# Antibody variants against the ribosomal silencing factor RsfS

Target, RsfS from Bacillota: MENLAKFVKSLDEKHAEDIVVLDMQNHSPIYDYMIITTAKNDRLAQGIIRELKDLEGTTDLTLKHIEGAHHAEWVLADFGTIVVHVFTPETRLEYNLEKLWADVPRVNIEGMLV

Starting antibody Fv: VH: QVQLQESGPGLVKPSETLSLTCTVSGFSVSSHGLHWVRQAPGKGLEWLGVINTRGKTWYNTPFTSRLTISVDTSKNQFSLKLSSVTAADTAVYYCARTEQTYFDHWGQGTLVTVSS VL: EIVLTQSPDFQSVTPKEKVTITCRASQSIFFKLHWYQQKPDQSPKLLIKHASTLESGIPSRFSGSGSGTDFTLTINSLEAEDAATYYCQQLFTGPATFGQGTKLEIK

The two are predicted to dock like this:
């Protein structure tokens, strides 16, 4: 939870939009939390990617892998127990990870944004 | 050096419980997800389940009522119990660990035959 | 559950030829597709992780590509020791699943 709040706050500060946090602890053997968010354009996506790389220095989590689809339409940053998906708006709707895991609880992130 | 090694009886009677142990060295059982995978003779790989770094277990749907995976941190071991076995449970059983989402190390496998 | 379908199921090949094996996922798994080699009476051995990243110690004649639902394992200039069964695997969502396997034999 403390690490999760750092991720959410950093994303919000870099203008990531529509941040959704899935509580995967009862639905994935690997991930505790999956963060899904939108970057409106490539410049914002690059800023978010850079910020995610810097989170390694402020959490006890190690960035294990970062990968993007062509033209950064879907970027994944994998910190082991927390994974972050950054989508363009159109790609987010197409892949619709929220629907894939519709039965997975969402984390209320309102307290993390202040 | 990372190693995993399965041990347990090679023959189990129908309706009884198959019990296996995986002994791990070169890493702690608490540091990685620890899985059981089996392979019936001449067939493909079938994932059975995992115990994760927090001690939580996840079982493949066909096995949810029969499978128990547990860990013994003092012995650096984890185990499988599969109840009510039939001939369909005859297979080579592998223990393996995940790094992220792939299995980077496997045991050598142990054949378990279910027969009267 | 994500189903992985490999093609072909079996292939007989001549040494030094290029071999291509495909794996199709029933839904997108991004790049979280991994390849294993299993020789007779041996445990599986990781070859390729994350669709295209070669595991340490694996010969450079092996390569992988793809993302989303369509993935390919390529063996450039096949060697006799490459006769084995090859599996793709995912754990992007639980449960973990494997392809049905592709058996390669040497002519």
């Amino acid at each position: 939870m403390e690490n999760l709040a750092k991720f959410v706050k950093s994303l919000d500060e870099k203008h990531a939009e529509d941040i959704v946090v899935l509580d995967m602890q009862n639905h994935s053997p690997i991930y505790d939390y999956m963060i899904i968010t939108t970057a409106k354009n490539d410049r914002l996506a690059q800023g978010i990617i850079r910020e995610l790389k810097d989170l390694e220095g402020t959490t006890d989590l190690t960035l294990k892998h970062i990968e993007g689809a062509h033209h950064a339409e879907w970027v994944l940053a994998d910190f082991g127990t927390i994974v972050v998906h950054v989508f363009t708006p159109e790609t987010r709707l197409e892949y619709n990870l929220e629907k894939l895991w519709a039965d997975v609880p969402r984390v209320n992130i309102e307290g993390m944004l202040v | 050096q990372v190693q995993l090694q399965e041990s347990g009886p090679g023959l189990v009677k129908p309706s009884e419980t198959l019990s296996l142990t995986c002994t791990v060295s070169g890493f702690s059982v608490s540091s990685h997800g620890l899985h059981w995978v089996r392979q019936a003779p001449g067939k493909g790989l079938e994932w059975l389940g995992v115990i994760n770094t927090r001690g939580k277990t996840w079982y493949n749907t066909p096995f949810t009522s029969r499978l128990t995976i547990s860990v013994d941190t003092s012995k650096n071991q984890f185990s499988l119990k599969l109840s009510s076995v039939t001939a369909a449970d005859t297979a080579v059983y592998y223990c393996a660990r995940t790094e992220q989402t792939y299995f980077d190390h496997w045991g050598q496998g142990t054949l378990v035959t279910v027969s009267s | 559950e994500i189903v992985l379908t490999q093609s072909p199921d079996f292939q007989s090949v001549t040494p030094k030829e290029k071999v291509t094996i495909t794996c199709r996922a029933s839904q997108s798994i991004f790049f979280k597709l991994h390849w294993y080699q299993q020789k007779p009476d041996q445990s599986p051995k990781l070859l390729i992780k994350h669709a295209s990243t070669l595991e340490s110690g694996i010969p450079s004649r092996f390569s992988g590509s793809g993302s989303g639902t369509d993935f390919t394992l390529t063996i450039n200039s096949l060697e006799a020791e490459d006769a084995a069964t090859y599996y793709c695997q995912q754990l992007f969502t639980g449960p973990a699943t494997f392809g049905q396997g592709t058996k390669l034999e040497i002519k």

The site spans a target loop from Gln25 to Asp32, a sheet bearing Trp74, Leu76, Asp78 and His85, and a helical patch from Tyr95 to Trp101. Broadly, VH faces the loop, while VL covers the sheet and the helical patch.

Antibody residues are marked VH or VL, and unmarked residues belong to the target. Numbering runs sequentially along each chain. All structures and binding changes here are computed predictions, with none measured. Each step is compared with the parent, the best design so far.

## Step 1

Are VH p.Trp58Thr and VL p.Leu91Met together positive, negative or null for affinity?

Result: Strongly negative, by prediction. In the parent, VH Trp58 in CDR-H2 lies along the loop from Gln25 to Pro29, and VL Leu91 in CDR-L3 meets Ile30. The variant cannot be placed reliably on the target. Losing the broad aromatic face is a plausible cause, though the two mutations are not separated here.

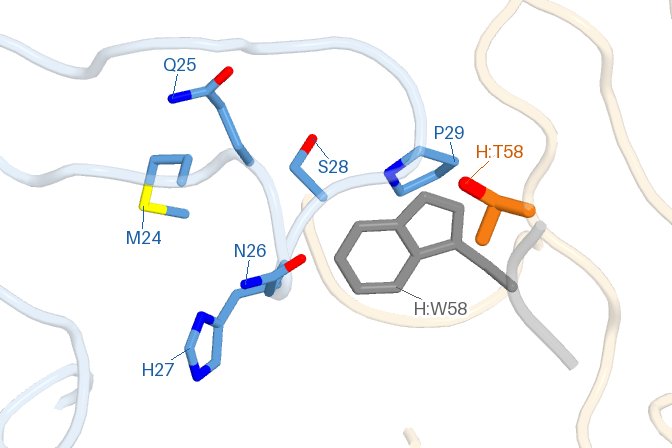
VH p.Trp58Thr beside target Met24 to Pro29, with the old side chain gray, the new one orange and target residues blue. The close-ups each come from a single predicted structure, whose polar contacts are dashed; the text follows the consensus of the predictions, so the two can differ.

## Step 2

Would VL p.Gly94His help or hurt the interaction with the target?

Result: It is predicted to help, and this variant becomes the parent. VL Gly94 in CDR-L3 has no consistent contact, whereas histidine grazes His27 and Pro29. A side chain may fill space beside the loop, or replacing glycine may steady the backbone. Contacts this light leave the reason uncertain.

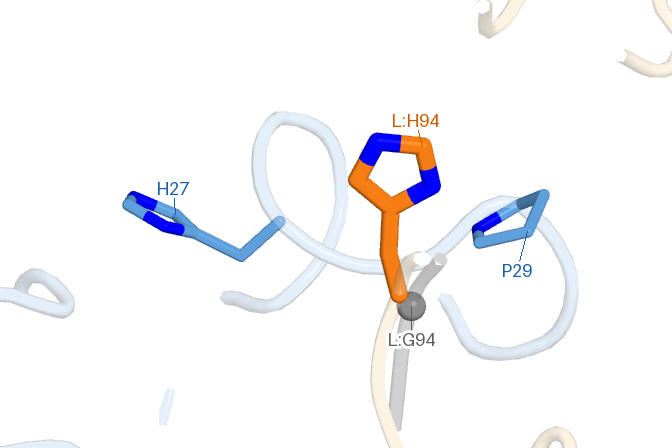
VL p.Gly94His with target His27 and Pro29.

## Step 3

With VH p.Arg54Trp, would you call the antibody a stronger or weaker binder?

Result: Much weaker, as modelled. VH Arg54 in CDR-H2 forms a salt bridge with Asp32, and the tryptophan variant has no dependable binding arrangement. A bulky, neutral ring probably makes a poor partner for that carboxylate.

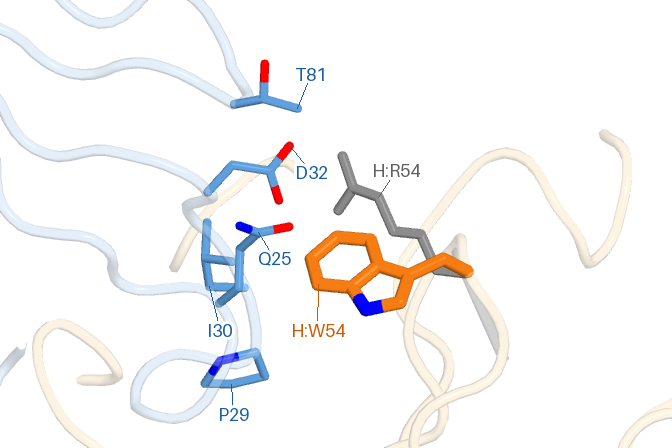
VH p.Arg54Trp with target Pro29, Ile30 and Asp32.

## Step 4

How would VL p.Phe30Leu plus VL p.His94Gln change engagement with the target?

Result: Predicted engagement is about the same, so the parent stays. VL Phe30 in CDR-L1 rests against Trp74, Leu76, His85 and Phe87, while leucine meets Trp74, Tyr95 and Leu97. VL Gln94 sits against Pro29, which histidine only brushes, and VH Trp58 loses Gln25. The exchanged contacts may roughly balance.

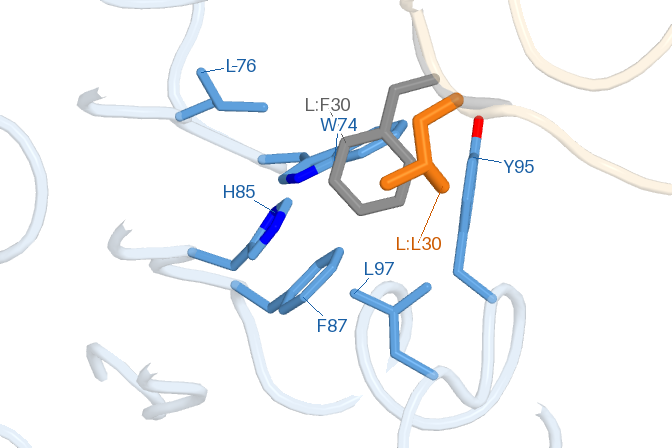
VL p.Phe30Leu among target Trp74, Leu76, His85, Phe87, Tyr95 and Leu97.

## Step 5

How would you rate VL p.Phe30Leu alone for affinity: positive, negative or null?

Result: Most likely null, by prediction, and it is not kept. Leucine retains Trp74 and His85 and trades Leu76 and Phe87 for Tyr95 and Leu97. This largely hydrophobic patch seems to accept either side chain. Comparison with step 4 suggests that glutamine is also tolerated at VL 94.

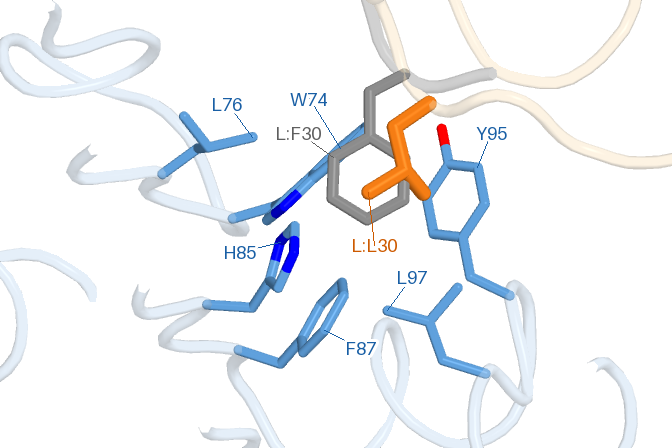
VL p.Phe30Leu with target Trp74, His85, Tyr95 and Leu97.

## Step 6

Would VL p.Phe30Trp help or hurt the interaction?

Result: It is expected to hurt. Tryptophan keeps Trp74 and His85 and reaches Tyr95, but gives up Leu76 and Phe87. Nearby, VL Lys32 loses both Leu76 and its salt bridge to Asp78, while VH Gln100 gains His65 and VL Ser28 gains Leu100. The larger ring appears to shift the interface into a poorer fit.

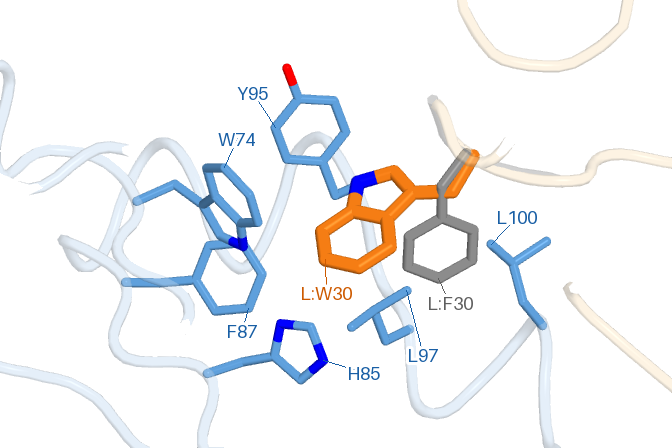
VL p.Phe30Trp near target Trp74, His85 and Tyr95, with the old binder laid onto the new pose.

## Step 7

Would VH p.Gln100Asn make a stronger or weaker binder?

Result: Neither; predicted binding is comparable, and the parent stays. VH Gln100 in CDR-H3 skims Ile30, Lys64, His65 and Asp78. The shorter asparagine hydrogen-bonds to Tyr31 and Asp78, while VH Trp58 loses Gln25. New hydrogen bonds may bring little because polar groups must give up water to form them.

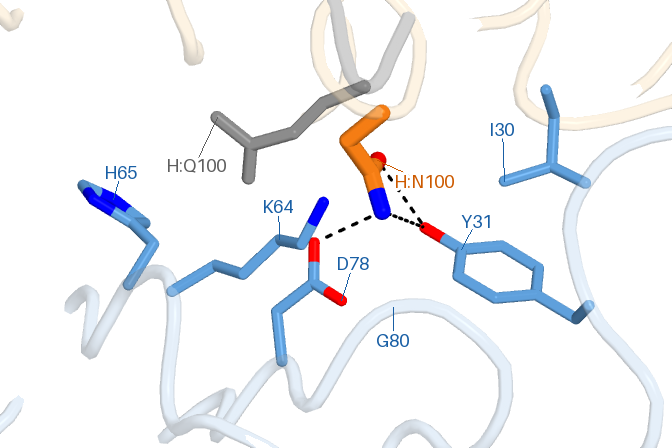
VH p.Gln100Asn with target Tyr31, Lys64, His65 and Asp78.

## Step 8

How would VH p.Arg54Lys with VH p.Trp58Phe change engagement?

Result: The pair strengthens modelled engagement, and both mutations are carried forward. Lysine preserves the salt bridge to Asp32, and phenylalanine covers Asn26 to Pro29, though no longer Gln25. VH Lys56 settles against Asn26, and VH Gln100 gains hydrogen bonds to Asp78 and the Gly80 backbone. Meanwhile, VL Lys32 loses its bridge to Asp78, and VL His50 its hydrogen bond to His65.

Keeping the charge and the ring in smaller side chains may improve the fit, but neither mutation can be credited alone.

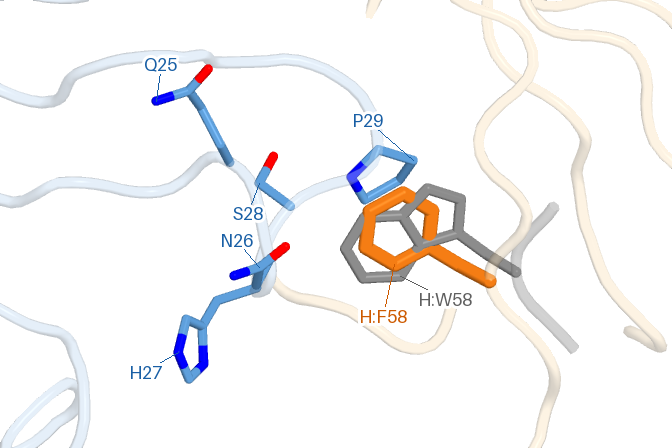
VH p.Trp58Phe beside target Gln25 to Pro29.

## Step 9

Is VL p.Leu91Phe positive, negative or null for affinity?

Result: Null, most likely, in the prediction, so leucine stays. Both side chains lie against Pro29 and Ile30. There seems to be room for a ring, but it finds no additional partner.

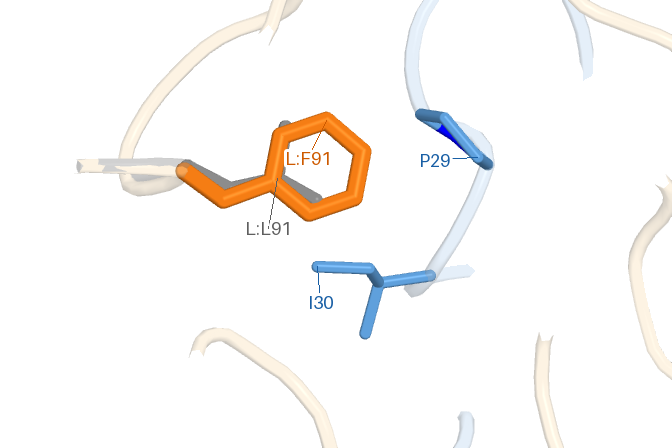
VL p.Leu91Phe with target Pro29 and Ile30.

## Step 10

Would VH p.Phe58Ile help or hurt the interaction?

Result: It is predicted to hurt badly. The parent's phenylalanine lines Asn26 to Pro29, and with isoleucine no trustworthy complex emerges. Hydrophobicity alone seems insufficient. A need for a flat aromatic face would fit both tryptophan and phenylalanine, as well as the loss with threonine in step 1.

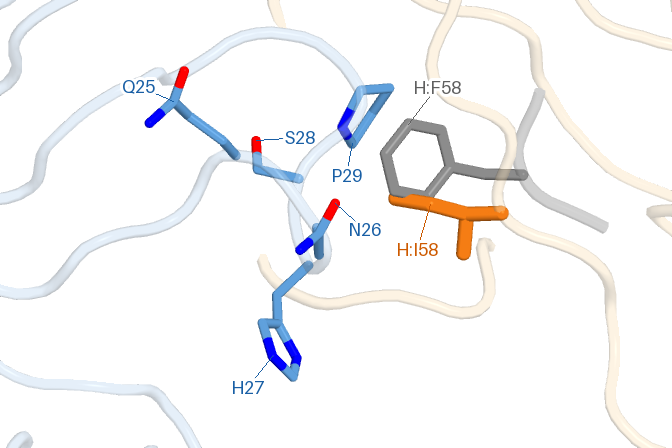
VH p.Phe58Ile beside target Gln25 to Pro29.

## Step 11

With VL p.Phe31Lys and VL p.Leu91Tyr, is the binder stronger or weaker?

Result: Far weaker, as computed. VL Phe31 in CDR-L1 leans on Glu67, whereas lysine only grazes Glu67 and Trp74, forming no salt bridge despite its charge. VL Tyr91 keeps Pro29 but loses Ile30. Packing also disappears between VH Lys56 and Asn26, VH Gln100 and Lys64, and VL Ser28 and Tyr95. The lost ring, the added hydroxyl or both could be responsible.

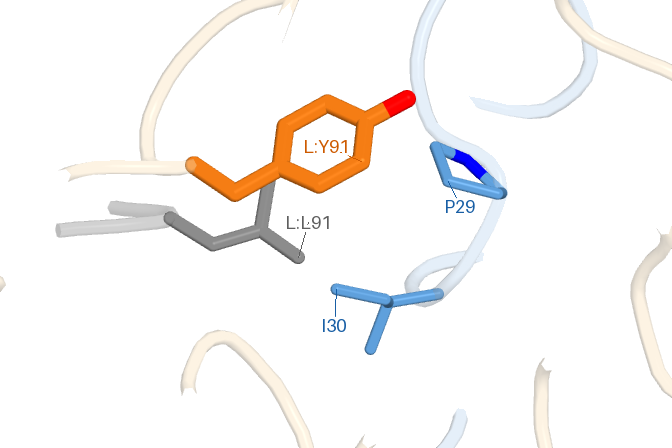
VL p.Leu91Tyr with target Pro29 and Ile30.

## Step 12

How would VH p.Asn52Ile change engagement?

Result: It greatly weakens predicted engagement. VH Asn52 in CDR-H2 hydrogen-bonds to the Pro29 backbone, and the variant's position on the target is unresolved. An isoleucine side chain cannot donate that bond, which probably helps align CDR-H2 with the target loop.

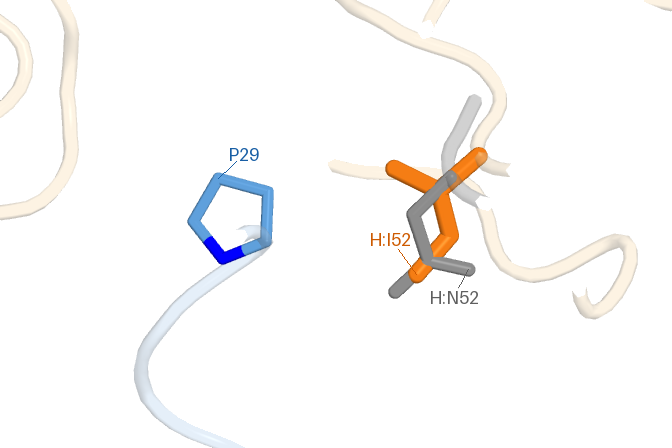
VH p.Asn52Ile with target Pro29.

## Step 13

How does VL p.Phe92Tyr rate for affinity: positive, negative or null?

Result: Positive, by prediction, and the mutation joins the parent. VL Phe92 in CDR-L3 contacts Trp74, His85 and Trp101, while tyrosine rests on Met34 and hydrogen-bonds to His85. VL Phe30 gains His85, Phe87 and Tyr95 and leaves Glu67. The hydroxyl probably finds a well-placed partner, and this, with the repacking, seems to outweigh losing the VH Glu99 salt bridge to Lys64 and the VH Gln100 bond to Gly80.

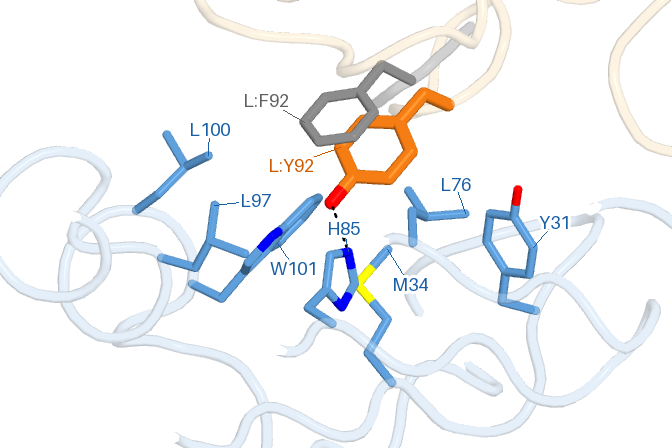
VL p.Phe92Tyr with target Met34, His85 and Trp101.

## Step 14

Would VL p.Ser52Tyr help or hurt the interaction?

Result: Neither, really, as modelled, so serine stays. VL Ser52 in CDR-L2 scarcely reaches Glu67, whereas tyrosine lies against it and forms a hydrogen bond. These added contacts do not explain the unchanged outcome.

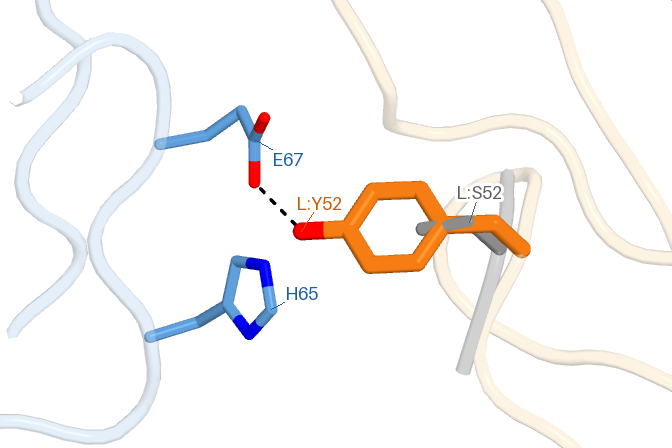
VL p.Ser52Tyr with target His65 and Glu67.

## Step 15

Would VH p.Lys54Asn plus VL p.Lys32Met give a stronger or weaker binder?

Result: Weaker is the prediction. In this parent, VH Lys54 forms a salt bridge with Asp32, as VL Lys32 in CDR-L1 does with Asp78. Asparagine merely brushes Asp32, and methionine skims Tyr31 and Leu76. Elsewhere, some packing is lost and polar contacts appear, including the VH Glu99 bridge to Lys64. Removing the positive charges is the likely cost, though each mutation's share is unknown.

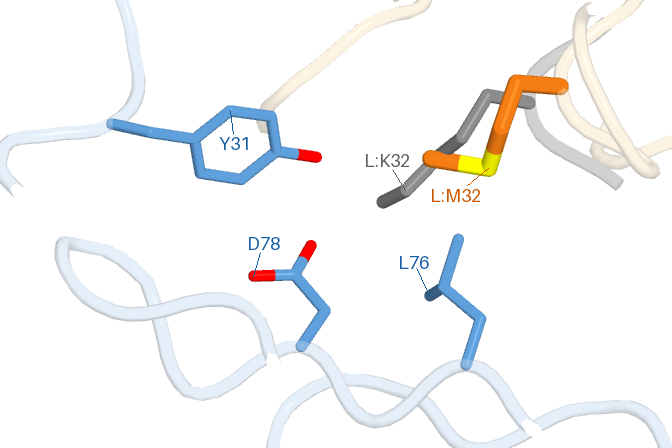
VL p.Lys32Met with target Tyr31, Leu76 and Asp78.

## Step 16

How would VL p.Phe31Pro change engagement?

Result: It sharply weakens computed engagement. VL Phe31 now spans His65, Glu67, Trp74 and Leu76, of which proline retains only Glu67. VL Phe30 also loses Leu76, VL Lys32 its packing against Asp78, and VH Phe58 its contact with His27. Proline removes a broad surface and may distort CDR-L1 too.

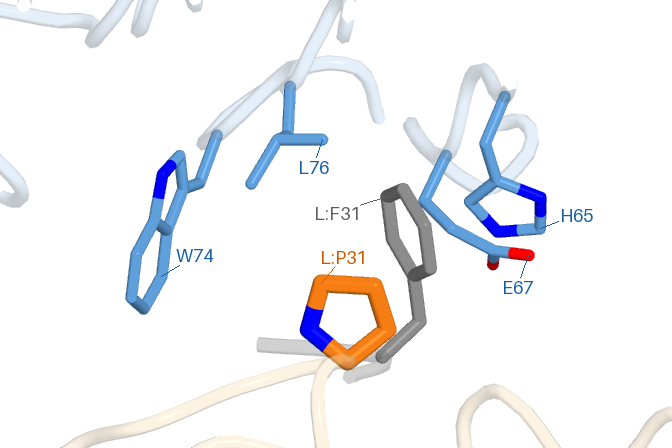
VL p.Phe31Pro with target His65, Glu67, Trp74 and Leu76.

## Step 17

Are VH p.Asn52Phe and VH p.Lys54Asn together positive, negative or null for affinity?

Result: The predicted effect is strongly negative. The mutations remove the side chains that bond to the Pro29 backbone and pair with Asp32, and no credible docking remains. Step 12 suggests that losing VH Asn52 could suffice, but this pair does not isolate it.

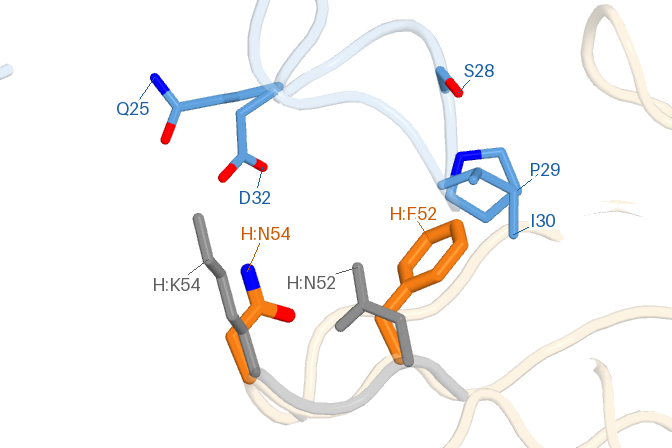
VH p.Asn52Phe and VH p.Lys54Asn near target Pro29 and Asp32, with the variant laid onto the earlier design's pose.

## Step 18

Would VL p.Lys32Asn help or hurt the interaction?

Result: It is expected to hurt. Lysine lies against Asp78 and forms a salt bridge with it, while asparagine only grazes His65 and Leu76. VH contacts rearrange, with VH Phe58 losing Asn26 and His27 and VH Gln100 settling on Asp78. Lysine's reach and charge probably both matter, although step 8 shows that a design can improve while losing this bridge.

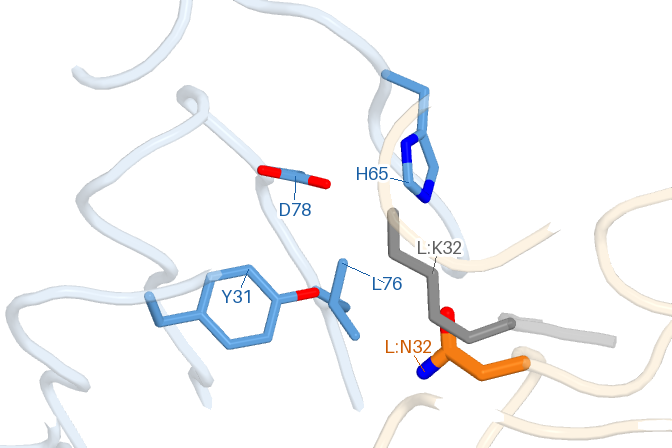
VL p.Lys32Asn with target Tyr31, His65, Leu76 and Asp78.

## The best design

The highest-ranked sequence: VH: QVQLQESGPGLVKPSETLSLTCTVSGFSVSSHGLHWVRQAPGKGLEWLGVINTKGKTFYNTPFTSRLTISVDTSKNQFSLKLSSVTAADTAVYYCARTEQTYFDHWGQGTLVTVSS VL: EIVLTQSPDFQSVTPKEKVTITCRASQSIFFKLHWYQQKPDQSPKLLIKHASTLESGIPSRFSGSGSGTDFTLTINSLEAEDAATYYCQQLYTHPATFGQGTKLEIK

It carries VH p.Arg54Lys, VH p.Trp58Phe, VL p.Phe92Tyr and VL p.Gly94His. Its interface is modelled with confidence, and its predicted binding is far better than that of the start.

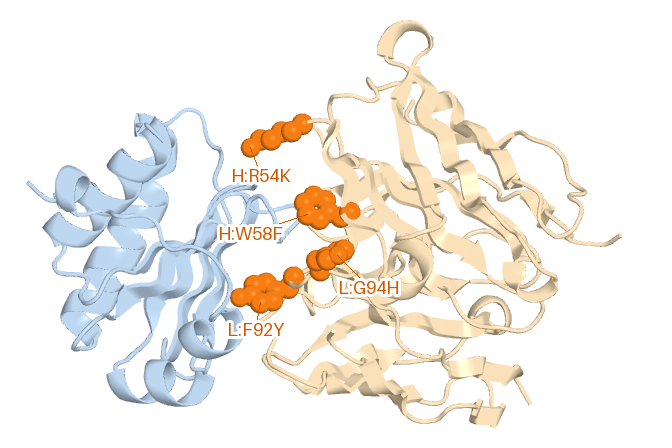
The whole final complex, with the target pale blue, the binder pale orange and side chains that differ from the start as orange spheres.

## What RsfS wants from a binder

Along the target loop, the predictions favor an aromatic face at VH 58, asparagine at VH 52 to bond with the Pro29 backbone, and a positive charge at VH 54 opposite Asp32. Leucine or phenylalanine suits VL 91 beside Pro29 and Ile30. At VL 94, histidine is preferred to glycine, and glutamine appears acceptable.

Over the sheet and helical patch, they favor phenylalanine or leucine at VL 30, phenylalanine at VL 31, lysine at VL 32 facing Asp78, and tyrosine at VL 92 to bond with His85.

They argue against removing the VH 58 ring, making VH 52 hydrophobic, neutralizing VL 32, placing tryptophan at VH 54 or VL 30, or putting proline at VL 31. Extra hydrogen bonds are no guarantee of improvement, since those made by VH Asn100 and VL Tyr52 bring no predicted gain.